The target is UPF0102 protein AL1_13060, from Rikenellaceae.

Target sequence: MTAAAETGRAGERAATEYLRRAGYEICALNWRQGRYELDIVACREGVLHFVEVKTRRSGSLTPPEAAATQRKFRALSRAAACYLRTVGWEGEVQFDLAAAEAAADGSVRVELIENALEYNW

Starting binder: MSVFDEIRRLLRRYTGRADNFIRFFAALLEEADSAEEFAEEIVVVLRINGLRGAIEEFIEFYEENAGRFEALFEEAQERRRRRRRRRQ

The structures and binding effects described here, however plausible, are computed rather than measured.

## Variant 1: A27W, R47I, I48W

Binder A27 rests against target R74, R47 hydrogen-bonds to the backbone of target W89 and G91, and I48 sits on target V93 and F95. Is A27W with R47I and I48W a neutral change for binding?

Prediction: No, it is detrimental, and no reliable complex emerges. Two tryptophans may crowd the interface, and isoleucine cannot make arginine's hydrogen bonds, but these effects cannot be separated. The starting design remains the reference, the best design so far.

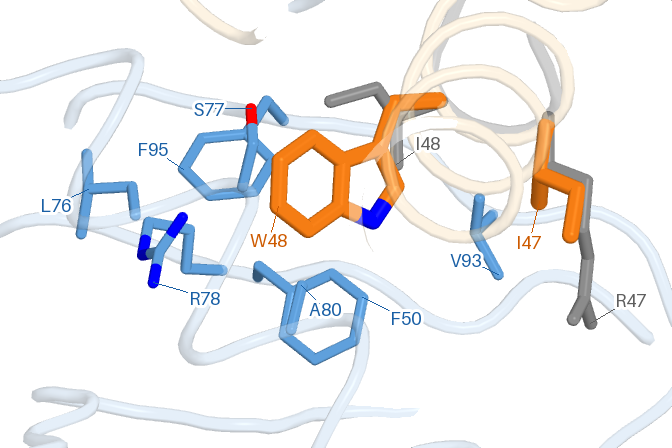
I48W and R47I overlaid on the reference pose near target V93 and F95, with old side chains gray, new ones orange and target residues blue. Here and below, any dashes link polar atoms that lie close in one sampled model; the text goes by what most predictions agree on, which may be fewer bonds.

## Variant 2: R17Q

Binder R17, in a loop, only grazes target E118 and W121. How would binding shift with R17Q?

Prediction: It would probably strengthen. Q17 makes no steady contact itself, but binder N49 gains a hydrogen bond to target W121. Shedding a positive charge may help against this arginine-rich site. This variant becomes the reference.

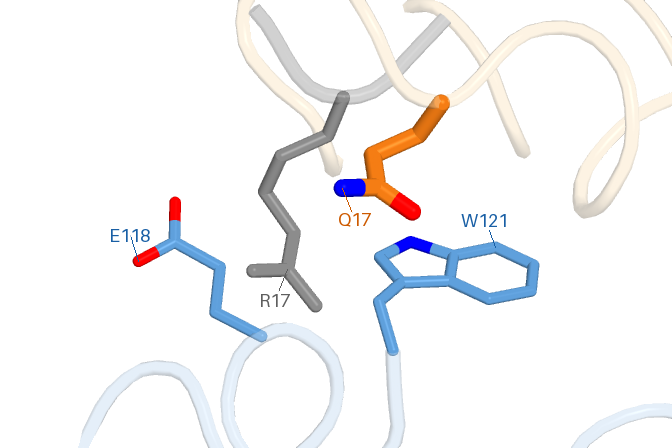
R17Q with target E118 and W121.

## Variant 3: A32L

Binder A32, another loop residue, brushes target R78. Does A32L leave affinity intact?

Prediction: No, affinity is expected to drop. The binder's placement becomes uncertain, perhaps because the loop has little room for leucine.

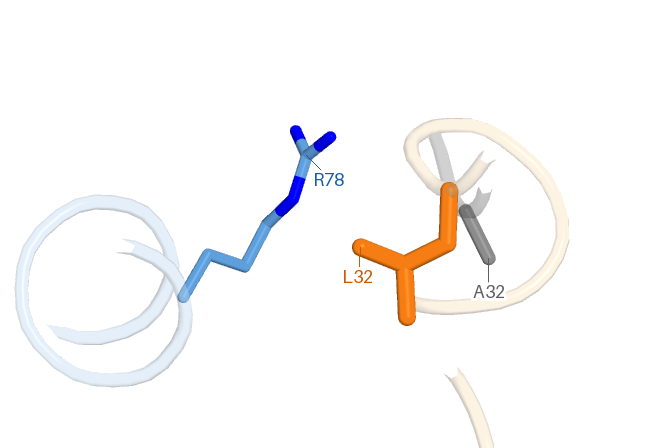
A32L overlaid on the reference pose beside target R78.

## Variant 4: F24V

Binder F24, on helix 2, lies against target Q70, F73, R74 and W121. Is the binder improved by F24V?

Prediction: It appears not; binding worsens and no dependable pose is found. Valine is probably too small to fill the space the ring occupies among these residues.

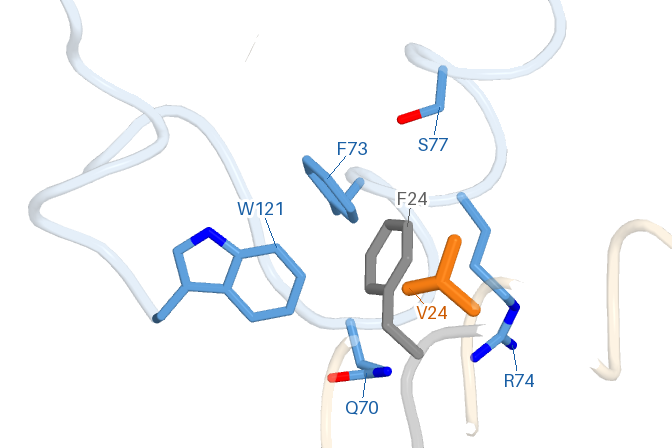
F24V among target Q70, F73, R74 and W121.

## Variant 5: N20D

Binder N20, a turn earlier, leans on target W121. Is N20D neutral for binding?

Prediction: Yes, roughly neutral. The similarly shaped aspartate keeps that contact, though binder E37 loses a hydrogen bond to target Y36. The reference stays.

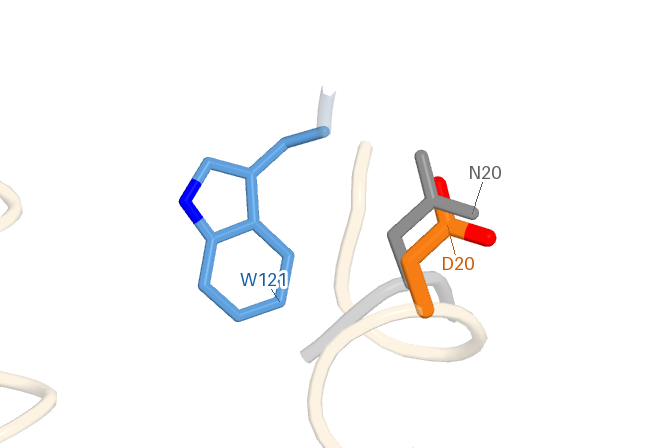
N20D beside target W121.

## Variant 6: L28F, E31D, E40G

Binder L28 touches target R74, E31 interacts with target R35 and R78, and E40 forms a salt bridge with target R85. What happens to binding with L28F, E31D and E40G together?

Prediction: It would likely weaken sharply, with no convincing pose. Glycine removes a salt bridge and may loosen helix 3, although the added bulk at 28 or shorter reach at 31 could also contribute.

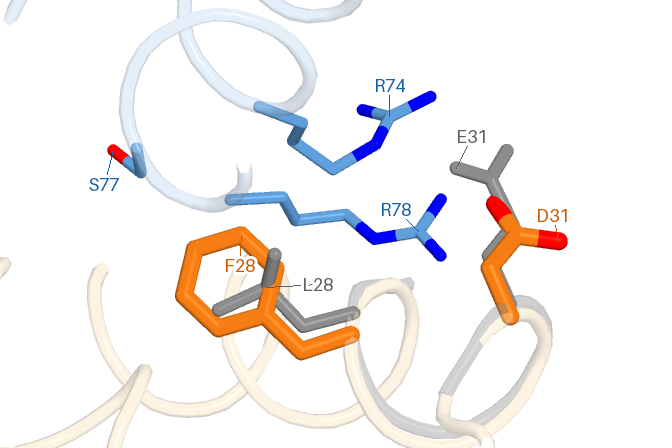
E31D and L28F overlaid on the reference pose near target R74, S77 and R78.

## Variant 7: E40R

Binder E40 pairs with target R85 from helix 3. Does affinity survive E40R alone?

Prediction: No, computed affinity falls steeply, and the complex becomes uncertain. The reversal probably turns an attraction into repulsion between two arginines.

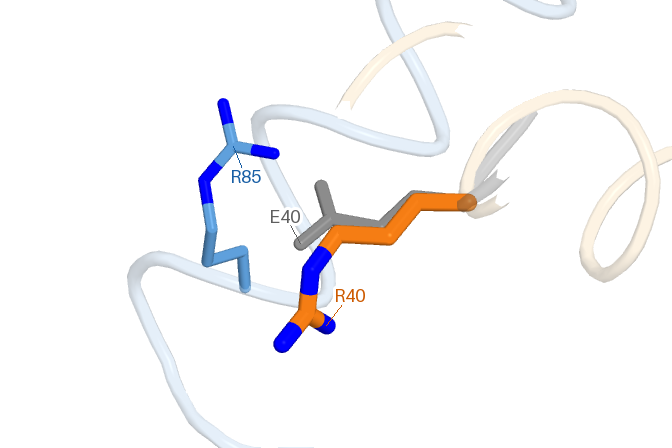
E40R with target R85.

## Variant 8: F24L, E41D, R47G

Binder F24 nestles between target F73, R74 and W121, E41 forms a salt bridge with target R78, and R47 contacts target G91 and V93. Do F24L, E41D and R47G improve the binder?

Prediction: It appears not; binding worsens greatly and the binder has no trustworthy placement. All three side chains shrink, plausibly giving up contact, but none can be singled out.

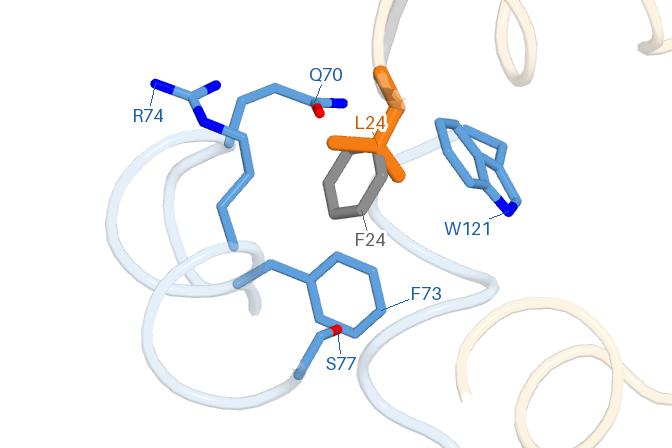
F24L overlaid on the reference pose near target F73, R74 and W121.

## Variant 9: E41T

Binder E41 both lies along target R78 and pairs with its charge. Is E41T a neutral change?

Prediction: No, it is strongly beneficial. T41 fits against target S77 and R78, binder E37 picks up a salt bridge to R78, and binder E31 settles against target R74. A compact, uncharged residue may fit better here while a neighbor supplies the charge. This is the new reference.

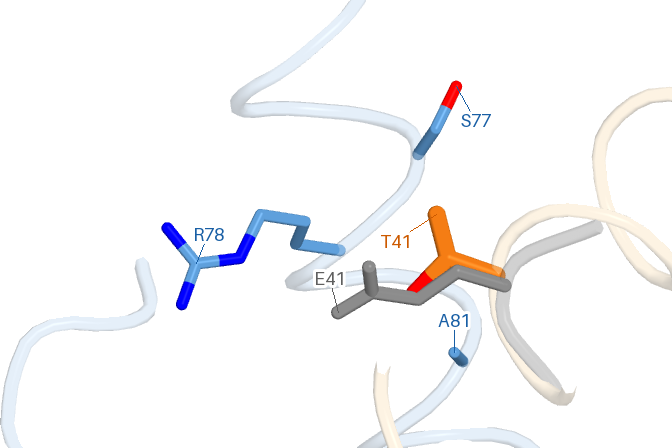
E41T with target S77, R78 and A81.

## Variant 10: I48D

Binder I48 covers V93 and F95 on the target's strands. How would binding respond to I48D?

Prediction: It would likely weaken a great deal, and no credible pose remains. Burying a charge against these nonpolar residues is probably costly.

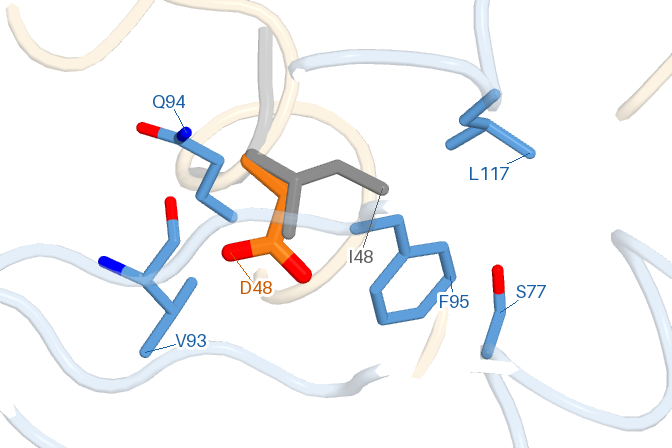
I48D overlaid on the reference pose near target V93, F95 and L117.

## Variant 11: N20L, D33Y, R47Q

Binder N20 touches target W121, D33 forms salt bridges with target R35 and R78, and R47 hydrogen-bonds to the backbone of target W89 and G91. Do N20L, D33Y and R47Q leave affinity intact?

Prediction: Yes, modelled affinity is about the same. L20 only skims W121, and Y33 trades salt bridges for packing on target R35, Y36 and R78. Q47 keeps the G91 bond and its contact with target V93, while binder F24 loses target Q70. Gains and losses may cancel, and the reference stays.

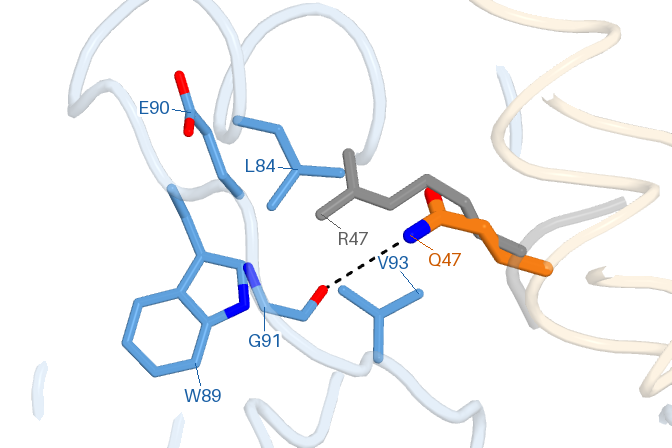
R47Q near target W89, G91 and V93.

## Variant 12: F24D, E31W, N49H

Binder F24 contacts target Q70, F73, R74 and W121, E31 forms a salt bridge with R74, and N49 lightly touches target E118 and W121. Is the binder better with F24D, E31W and N49H?

Prediction: It appears not; binding is far worse, without a reliable pose. Losing the ring at 24 fits the F24V result, though the other mutations may share the blame.

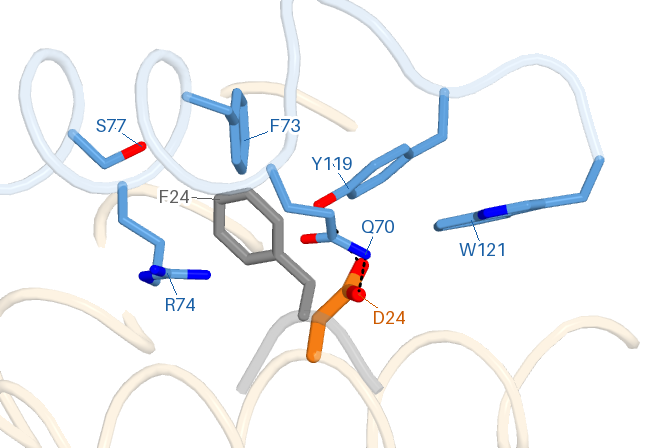
F24D among target F73, R74, Y119 and W121.

## Variant 13: R9E, N20Q, I48G

Binder R9, on helix 1, has no steady target contact, N20 rests on target W121, and I48 on target V93 and F95. Are R9E, N20Q and I48G neutral together?

Prediction: No, they are beneficial. E9 still makes no steady contact, Q20 keeps W121, and G48 only grazes the strands. Binder Q17 gains a hydrogen bond to W121, F24 reaches target L117 and V44 reaches target L84, while binder V45 leaves W121. Glycine may let the binder settle differently without burying a charge, and R9E may suit the positive site, but neither is tested alone. All three enter the reference.

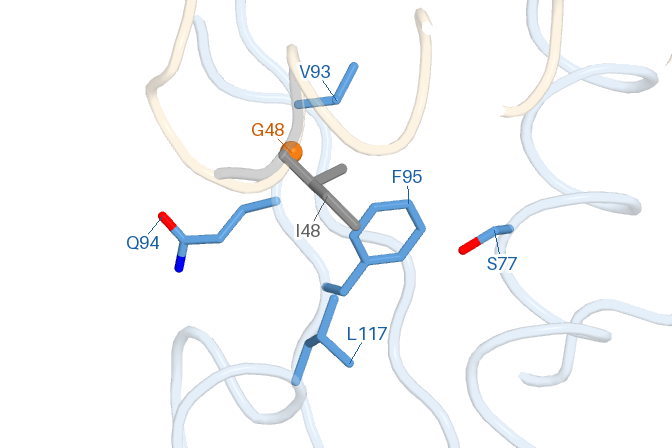
I48G near target V93, Q94, F95 and L117.

## Variant 14: F21I, A27Q, V44L

Binder F21 touches target W121, A27 touches target R74, and V44 sits on target A81, L84 and F95. How would binding shift with F21I, A27Q and V44L?

Prediction: It would likely weaken. I21 and Q27 keep their partners, while L44 swaps L84 for target S77 and A80. Binder V45 and N49 gain packing on W121, but Q17 loses its hydrogen bond there. The larger leucine may displace the helix, though the cause is not isolated.

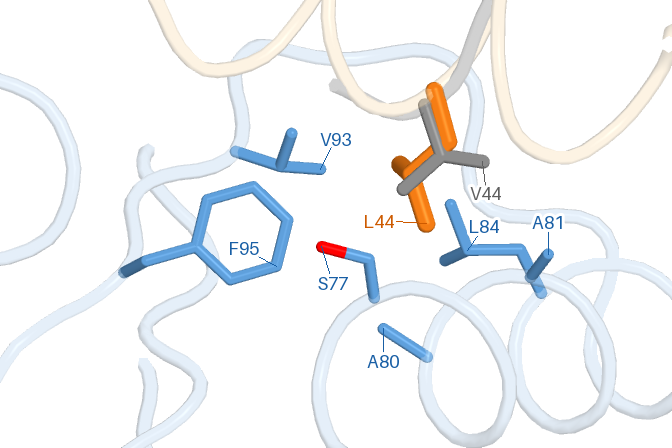
V44L among target S77, A80, A81, L84 and F95.

## Variant 15: E40L

Binder E40 still forms its salt bridge with target R85. Does E40L preserve affinity?

Prediction: No, expected affinity drops. L40 lies against R85 but cannot pair with its charge. Binder F21 gains target Y119, while Q17 loses its bond to target W121 and F24 loses target L117. Together with E40R, this suggests the negative charge matters.

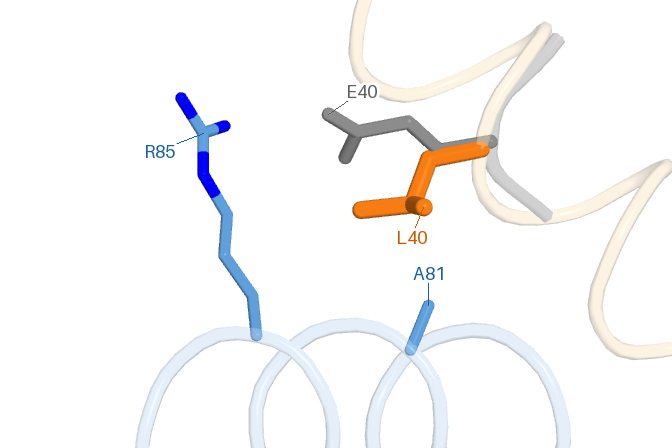
E40L beside target A81 and R85.

## Variant 16: L28Y, D33N, E40D

Binder L28 rests on target R74 and R78, D33 pairs with target R35 and R78 and hydrogen-bonds to target Y36, and E40 pairs with target R85. Do L28Y, D33N and E40D improve the binder?

Prediction: It appears not; binding worsens markedly. Y28 and D40 keep their partners, but N33 retains only R35, without a salt bridge. Binder E31 gains a salt bridge to R78, while the Q17 bond to target W121 and the F24 contact with target L117 disappear. The lost charge at 33 may matter, yet variant 11 tolerates that loss, so the contacts do not fully explain the result.

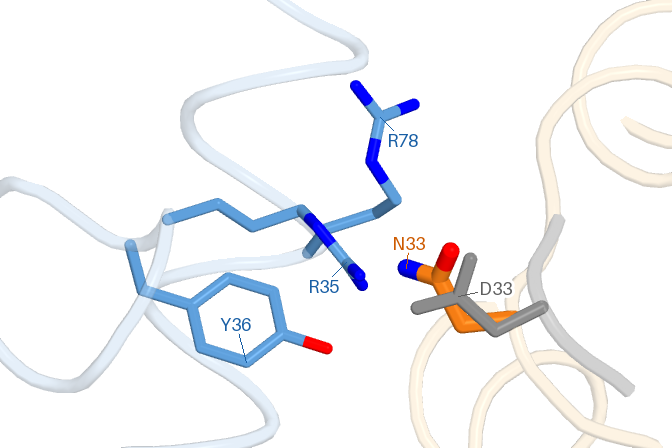
D33N with target R35, Y36 and R78.

## What this target wants

The best design is variant 13, which carries R9E, R17Q, N20Q, E41T and I48G. It has a confidently modelled interface and is predicted to bind far better than the start.

Final binder: MSVFDEIRELLRRYTGQADQFIRFFAALLEEADSAEEFAETIVVVLRGNGLRGAIEEFIEFYEENAGRFEALFEEAQERRRRRRRRRQ

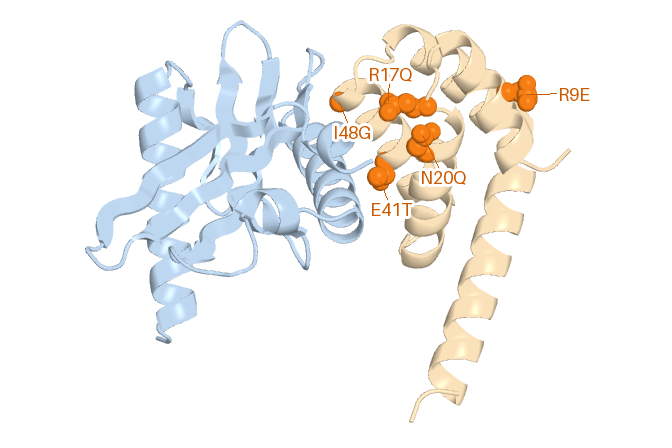
The final complex, with the target pale blue, the binder pale orange and side chains that differ from the start as orange spheres.

The predictions favor a binder that meets the target's arginines with acids. Binder E31 pairs with target R74, D33 with R35 and R78, E37 with R78, and E40 with R85. Glutamate at 40 has the clearest support, while position 41 does better with a small, neutral threonine.

They also favor an aromatic ring at binder 24, against target F73, R74, L117 and W121. Binder Q17, Q20 and F21 surround W121, with position 20 apparently tolerant. Binder A27 and L28 rest on target R74, V44 covers target A81, L84 and F95, and R47 donates hydrogen bonds to the backbone of the target's W89 to G91 loop. Glycine is accepted at 48, at least alongside R9E and N20Q.

The changes to avoid, by these predictions, are shrinking F24, removing or reversing the charge at 40, placing an acid at 48 and adding bulk at 32.